# Antibody Fv variants against a hemerythrin-like protein

The target was a hemerythrin-like domain-containing protein from Burkholderiales.

Target sequence: MNIDKFKTDHVAILSGIQRLRDLTQLGVAASDEIATALVKFSTTIRLHLAAEDKFLYPSLEKSQDPQVVALSRRFENEMADIASRFMTFARNWNLGAKIAADFDGFRRAANLTLKPVWDRMQQENREFYPRIEAS

Starting Fv, numbered sequentially along each chain: VH: QVQLVQSGAEVKKPGASVKVSCKAFGYTFTRYLIHWVRQAPGQGLEWVGWIDPKNGATNYAQKFQGRVTMTRDTSISTAYMELSRLRSDDTAVYYCARSWLKYDALDIWGQGTMVTVSS VL: DIQMTQSPSSVSASVGDRVTIACRASESIGKTLNWYQQRPGKAPQLLIYAAKYLESGVPSRFSGSGSGTDFTLTINSLQPEDFATYYCQQNYDLPLTFGGGTKLEIK

Folding the sequences together gives this model.
């Protein structure tokens, strides 16, 4: 099955995380720009997850390779927590004023939230997608 | 492969200084902080401080303030920790480790550098 | 400084056992708690971050839980390679601080 769209989405997601990290290192003066980037980034993630839910996982449930089906179910279940935490984070920090009012709180929440997303995208690129392509 | 490779073991006398190196491979050196953590023989882990390779900013644990200097050379992706006025209780394995941000986990560790301070 | 207290300081267990290690912070740190494994003679390795997420390559028999001041590392179905010392570490505030360690001996 062709997964090039999902791999391309991962490039955009990883780049968005890097941009959020770079802006955060500039400090509280960047709060408005961080909020704008976070809102745009959350839209990117929401659309990617919707495409996986609608097209990718249903297609993989029909695979004749039981390892692909099992891996797909595990990855889908694990993503639910990561996605839920990210969406809560994005909503909580969706305004520059919120970020500026508690910049240290924002940084701590970003660390708790962005690394799991980053690691999951890398895990899918390394473990999930190659298995799908080989089947 | 992402890894941190440290310089070899050092034996020093009290009052001397030591400079340990930590070379980064397989990732963009300036995008991660480098921390230094030490472990005395048979003891737990103690944070020494961090350096941001992008701009050279540092933060040192109060215990080491005035005796430790952390530097880096971005052209060779290498961080350094220098500890001066060595005492016998500075005998430890010194690890470098990286983090994504200053409030993040230490995801990759160097192999450690044994520093022995004895007369 | 945020003090991290681990218990027990050591534990002996058999292959296949379930082992639980506790870590307590002197003040609330939310979920900013990491676990490291250190095998004899080796550098520490990140095992769990943000209280519960497994680092890449860590077997699923490891799990973490907790929030605030009380945290737990659990190893289900202990394996011979799990013989090591385990450290918790807070990254809520500087200086970063570690627990005293829990030495796991397999017997």
């Amino acid at each position: 099955m062709n997964i090039d769209k999902f791999k391309t989405d991962h490039v955009a997601i990883l780049s968005g995380i890097q941009r959020l990290r770079d802006l955060t290192q500039l400090g509280v003066a960047a709060s408005d720009e961080i909020a704008t980037a976070l809102v745009k980034f959350s839209t990117t993630i929401r659309l990617h997850l919707a495409a996986e839910d609608k097209f990718l996982y249903p297609s993989l449930e029909k695979s004749q390779d039981p390892q692909v089906v099992a891996l797909s179910r595990r990855f889908e279940n694990e993503m639910a927590d990561i996605a839920s935490r990210f969406m809560t984070f994005a909503r909580n920090w969706n305004l520059g004023a919120k970020i500026a009012a508690d910049f240290d709180g924002f940084r701590r929440a970003a660390n708790l939230t962005l690394k799991p997303v980053w690691d999951r995208m890398q895990q899918e690129n390394r473990e999930f997608y190659p298995r799908i392509e080989a089947s | 492969q992402v890894q941190l490779v440290q310089s070899g073991a050092e034996v020093k006398k009290p009052g001397a200084s030591v400079k340990v190196s930590c070379k980064a491979f397989g990732y963009t050196f300036t995008r991660y902080l480098i921390h230094w953590v030490r472990q005395a023989p048979g003891q737990g882990l103690e944070w020494v401080g961090w350096i941001d390779p992008k701009n050279g900013a540092t933060n040192y644990a109060q215990k080491f303030q005035g005796r430790v200097t952390m530097t880096r050379d971005t052209s060779i992706s290498t961080a350094y920790m220098e500890l001066s006025r060595l005492r016998s209780d500075d005998t430890a394995v010194y690890y470098c480790a990286r983090s994504w941000l200053k409030y993040d986990a230490l995801d990759i560790w160097g192999q450690g550098t044994m520093v022995t301070v004895s007369s | 400084d945020i003090q991290m207290t681990q218990s027990p300081s050591s534990v002996s267990a058999s292959v296949g056992d379930r082992v639980t290690i506790a870590c307590r912070a002197s003040e609330s740190i939310g979920k900013t708690l990491n676990w490291y494994q250190q095998r004899p003679g080796k550098a520490p390795q990140l095992l769990i971050y943000a209280a519960k997420y497994l680092e890449s390559g860590v077997p699923s028999r490891f799990s973490g839980s907790g929030s605030g001041t009380d945290f737990t590392l659990t190893i289900n179905s202990l394996q011979p390679e799990d013989f090591a010392t385990y450290y918790c570490q807070q990254n809520y505030d500087l200086p970063l601080t570690f627990g005293g360690g829990t030495k796991l001996e397999i017997k």

All structures and binding outcomes here came from computation, and none was measured.

## The VL framework and CDR-L2

The first mutant carried VL Y49F, which lowered predicted affinity relative to the starting design, the incumbent. VL Tyr49, a framework residue, lay against target Lys115 and Pro116 and formed a hydrogen bond with target Asp119. Phenylalanine keeps the ring but lacks the hydroxyl, so the missing bond to the carboxylate was the likeliest cause. The mutant could not be placed reliably on the target, however, which left its contacts unknown. The incumbent stayed.

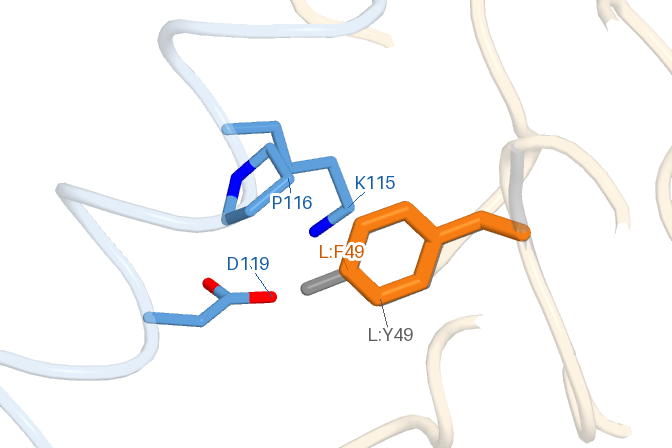
VL Y49F laid onto the incumbent's pose near target Lys115, Pro116 and Asp119, with the old side chain gray, the new one orange and target residues blue. Here and below, any dashes link polar atoms that lie close in one sampled model; only those that persist from model to model count as bonds in the text.

When the binder underwent VL Y49L, its complex was predicted to form less readily, and tyrosine was kept. Leucine is hydrophobic, but it offers neither a flat ring for target Lys115 and Pro116 nor a donor for target Asp119. This mutant also lacked a dependable model. Since both replacements removed the hydroxyl, the pair suggested that nonpolar bulk alone was not enough here.

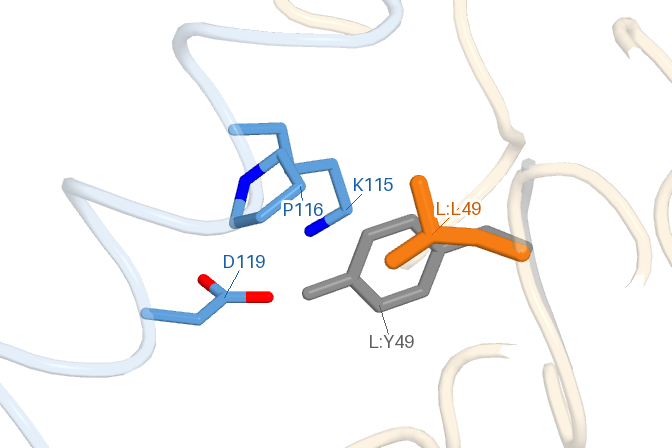
VL Y49L overlaid on the incumbent's pose, with target Lys115, Pro116 and Asp119.

VL Y53R, in CDR-L2, was predicted to weaken binding. VL Tyr53 hydrogen-bonded to target Asp81 and Arg85 and rested against Arg85 and Pro116. A tyrosine hydroxyl can both donate and accept, which suits a spot between an acid and a base. Arginine might have paired with Asp81, but it would also have brought positive charge toward Arg85, already close to VL Lys31 and Lys52. Repulsion and the loss of the ring were plausible causes, though no trustworthy structure emerged to show either. The mutation was dropped.

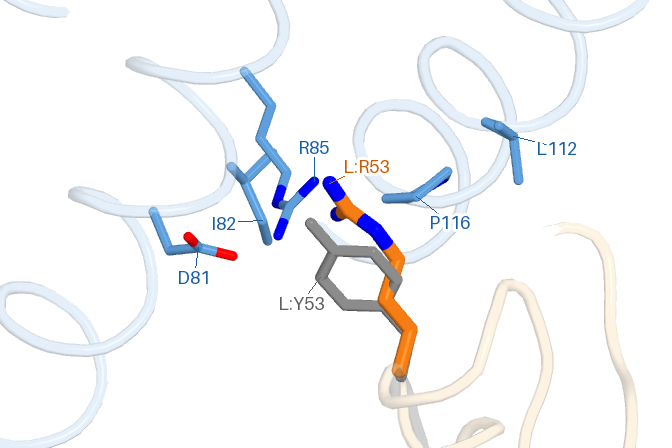
VL Y53R overlaid on the incumbent's pose, with target Asp81, Ile82, Arg85, Leu112 and Pro116.

## The CDR3 loops

Next came VH L101F, which left modelled affinity below that of the incumbent. VH Leu101 sat against target Asn111. Its neighbor in CDR-H3, Trp100, contacted target Ile17, Arg21, Leu114, Lys115 and Trp118. Phenylalanine is also nonpolar but is larger and more rigid, so it may have fitted poorly or disturbed that neighbor. The mutant's position on the target was too uncertain to tell, and leucine remained.

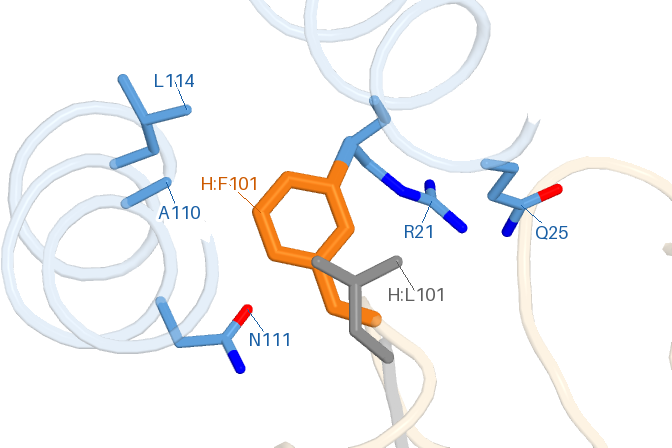
VH L101F with target Arg21, Gln25, Ala110, Asn111 and Leu114.

With VL D93N, in CDR-L3, the complex was expected to form less readily, so the incumbent stood. VL Asp93 only grazed target Arg108, and the mutant gave no reliable geometry, so the contacts explained little. Asparagine has nearly the shape of aspartate without its charge. Because opposite charges attract even without close contact, a lost pull toward Arg108 was a reasonable inference.

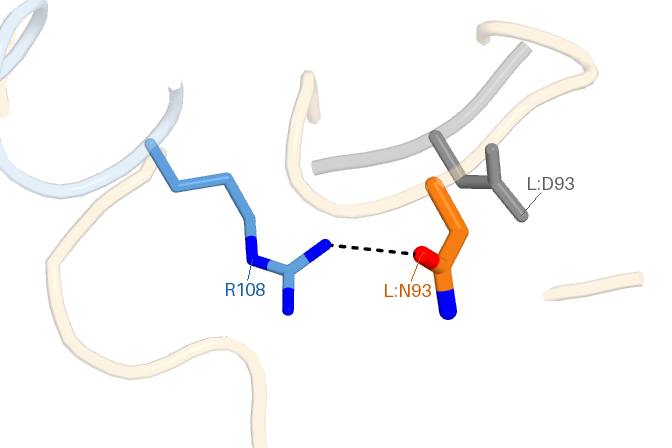
VL D93N with target Arg108.

## CDR-H1 beside target Asp22

The computation predicted weaker binding for VH R31S. VH Arg31 lay against target Gln18, formed a salt bridge with target Asp22 and used its backbone to hydrogen-bond to target Arg21. Serine could in principle keep the backbone bond, but it is short and neutral and cannot form the salt bridge. That loss probably mattered, although the mutant's own contacts could not be established. Arginine was retained.

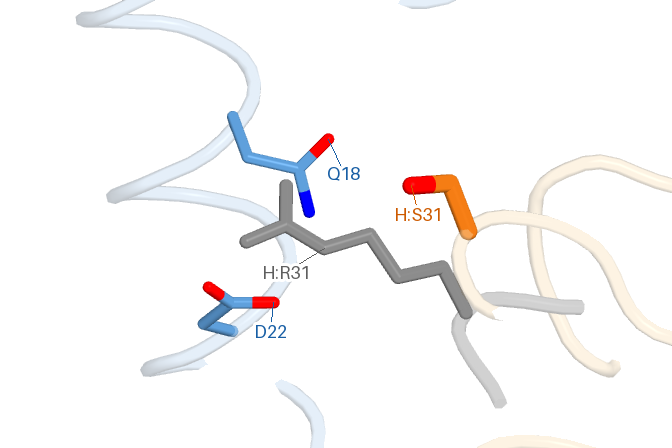
VH R31S with target Gln18 and Asp22.

At the same position, VH R31I lowered predicted affinity and was set aside. Isoleucine offers more nonpolar surface than serine for packing against target Gln18, but no charge for target Asp22, and no credible binding arrangement was found. With both a small polar and a branched hydrophobic residue falling short, the position appeared to need the reach and positive charge of arginine.

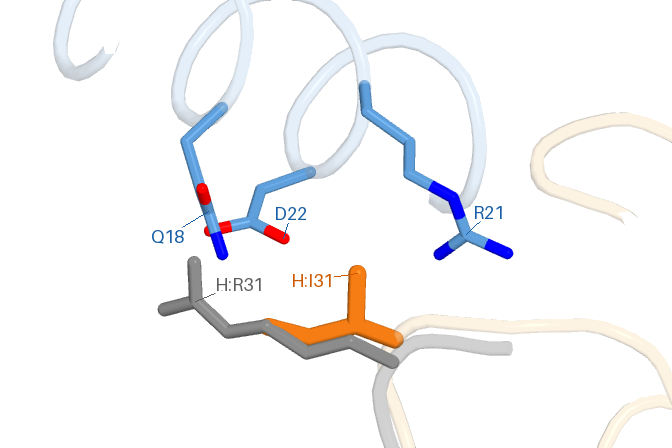
VH R31I with target Gln18, Arg21 and Asp22.

## Around target Arg108, Asn111 and Leu112

When the binder took VL A50Y, in CDR-L2, the modelled complex formed less readily. VL Ala50 made only slight contact with target Leu112, but slight contact need not mean spare room. A tyrosine ring may have crowded the interface or displaced nearby VL Tyr49 and Tyr53. Without a reliable placement of the mutant, this remained conjecture. Alanine stayed.

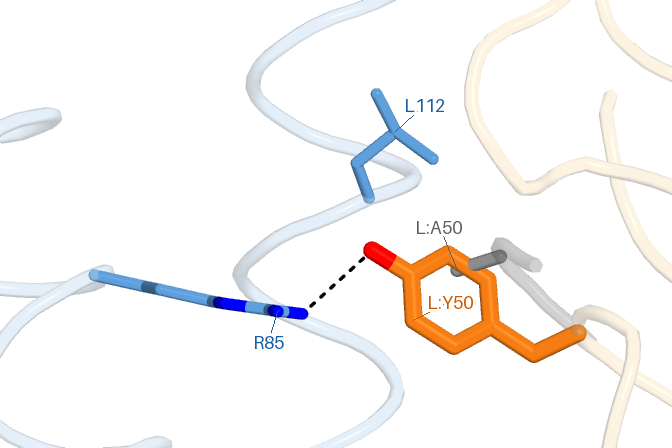
VL A50Y with target Arg85 and Leu112.

Back in CDR-H3, VH L101Q was predicted to weaken binding and was not kept. An amide could in principle hydrogen-bond to target Asn111, against which the leucine rested, but burying a polar group is costly unless its partners line up well. The model was too uncertain to show any such bond. Taken with the phenylalanine mutant, this suggested that both the shape and the nonpolar character of leucine mattered.

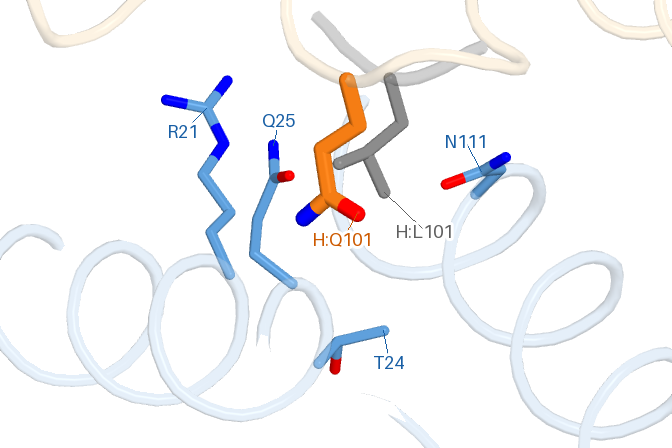
VH L101Q with target Arg21, Thr24, Gln25 and Asn111.

The next mutant carried VL D93L, and its computed affinity fell below the incumbent's. Leucine replaced a carboxylate at the fringe of target Arg108 with a hydrocarbon, and its contacts could not be determined. Asparagine and leucine differ in polarity but are both neutral, which strengthened the inference that negative charge was useful here. Aspartate was retained.

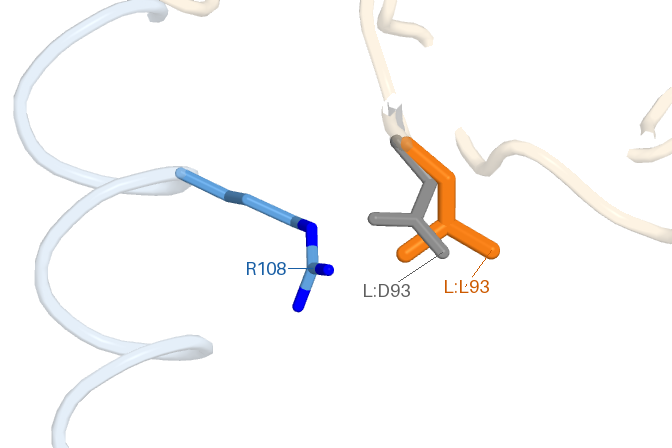
VL D93L overlaid on the incumbent's pose, with target Arg108.

## The CDR1 loops

With VH Y32R, in CDR-H1, the complex was predicted to form less readily. VH Tyr32 just brushed target Arg21, and the mutant had no well-defined position on the target. A new arginine there, directly beside VH Arg31, may have repelled Arg21, or the ring may have helped to support the loop. The starting design remained the incumbent.

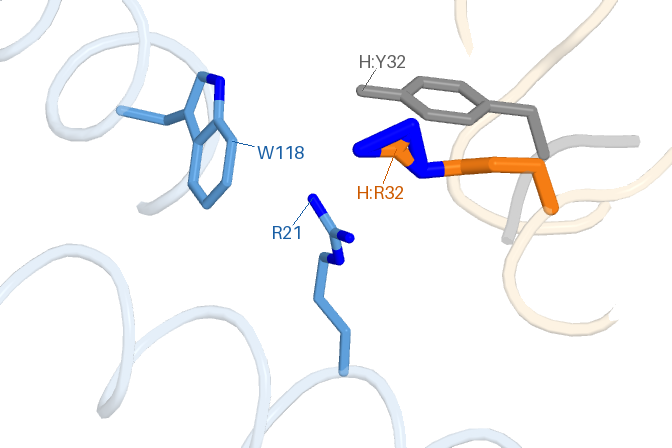
VH Y32R with target Arg21 and Trp118.

VL T32N, in CDR-L1, was predicted to strengthen binding greatly, and this mutant became the incumbent. VL Asn32 lay against target Leu112, as the threonine had. Elsewhere, VH Lys102 no longer sat close to the like charge of target Arg107. Relief of that repulsion may have helped, perhaps through a small shift in how the Fv sat, but the contact at the mutated position did not explain so large a gain.

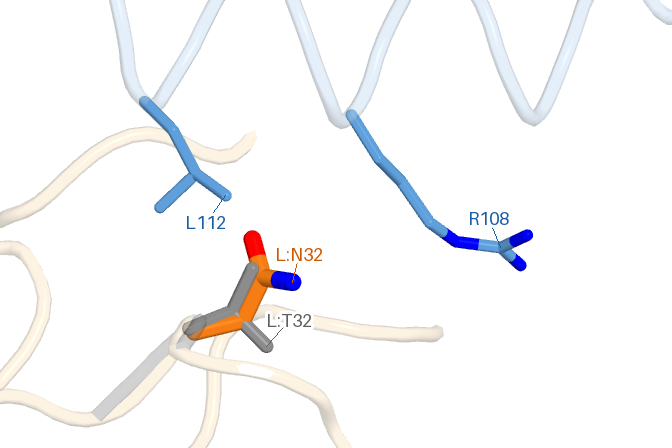
VL T32N with target Arg108 and Leu112.

On that background came VL G30D, which raised predicted affinity and was carried forward with VL T32N. VL Gly30 had no consistent contact with the target, and the aspartate only skimmed target Leu112, too little to account for the result. The added negative charge may have suited a target surface bearing Arg85, Arg107 and Arg108, although it formed no salt bridge. Replacing a flexible glycine may also have steadied the loop.

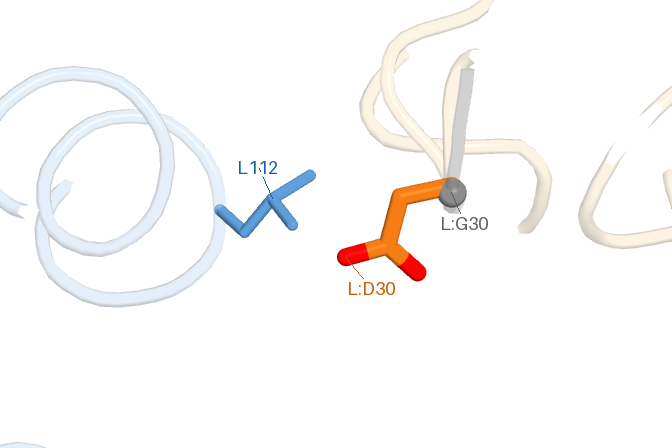
VL G30D with target Leu112.

When this double mutant underwent VH L33P, in CDR-H1, its complex was predicted to form far more readily, giving a new incumbent. VH Leu33 had lightly touched target Arg21 and Gln25, and proline kept only the faint contact with Gln25.

The gains appeared elsewhere. VH Asp52 now packed against target Gln25, VL Asn32 hydrogen-bonded to the backbone of target Arg108, and the backbone of VL Asn91 bonded to target Arg107. Proline is compact and restricts the main chain, so it may have shaped the loop in a way that let both chains settle more closely. The bond from VL Asn32 appeared only at this step, an example of one mutation altering what an earlier one did.

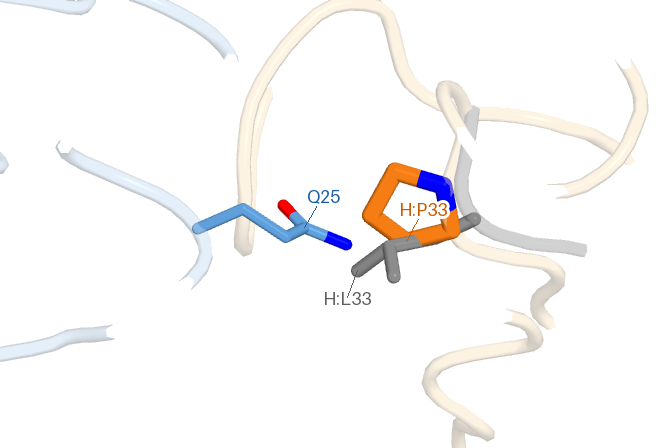
VH L33P with target Gln25.

## The whole complex

The best design of the series combined VH L33P with VL G30D/T32N. It was predicted to bind far better than the starting design, and its interface was modelled with confidence.

Final sequence: VH: QVQLVQSGAEVKKPGASVKVSCKAFGYTFTRYPIHWVRQAPGQGLEWVGWIDPKNGATNYAQKFQGRVTMTRDTSISTAYMELSRLRSDDTAVYYCARSWLKYDALDIWGQGTMVTVSS VL: DIQMTQSPSSVSASVGDRVTIACRASESIDKNLNWYQQRPGKAPQLLIYAAKYLESGVPSRFSGSGSGTDFTLTINSLQPEDFATYYCQQNYDLPLTFGGGTKLEIK

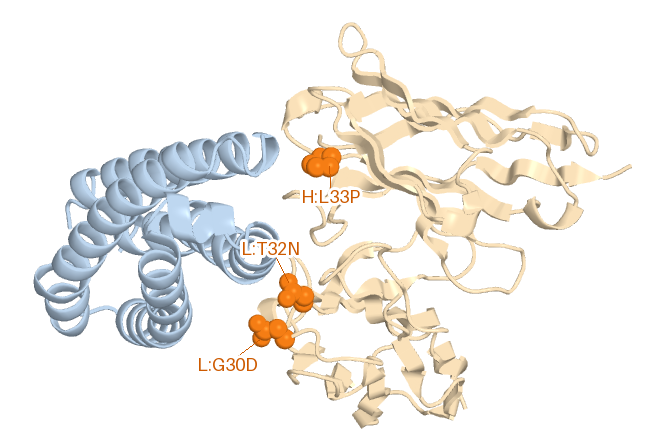
The final complex, with the target pale blue, the binder pale orange, and the side chains from VH L33P and VL G30D/T32N as orange spheres.

Several unchanged residues were more fully engaged than at the start. VH Leu101 reached target Arg21, Thr24 and Ala110 as well as Asn111, VH Tyr32 rested against target Arg21, and VL Ala50 against target Leu112. VL Asp93 formed a salt bridge with target Arg108, consistent with the earlier inference about its charge.

## What this target wants from a binder

In VH, the predictions favored a broad aromatic side chain at Trp100, though this was never varied, with an aliphatic Leu101 beside it. They also favored the long, positive Arg31 opposite target Asp22 and the ring of VH Tyr32 against target Arg21.

In VL, they favored tyrosines at 49 and 53, whose rings met target Pro116 while their hydroxyls reached target Asp119, Asp81 and Arg85, together with a small residue at VL 50 and an acid at VL 93. Salt bridges from VL Lys52 to target Asp81 and from VL Glu55 to target Lys115 persisted but went untested.

The predicted gains came from asparagine at VL 32, aspartate at VL 30 and proline at VH 33. These positions began with little direct contact and seemed to act largely through the overall fit. The predictions argued against removing the VL tyrosine hydroxyls, neutralizing VH Arg31 or VL Asp93, or adding arginine near target Arg21 or Arg85. They likewise disfavored bulky rings at VL 50 and VH 101, and a polar amide in place of VH Leu101.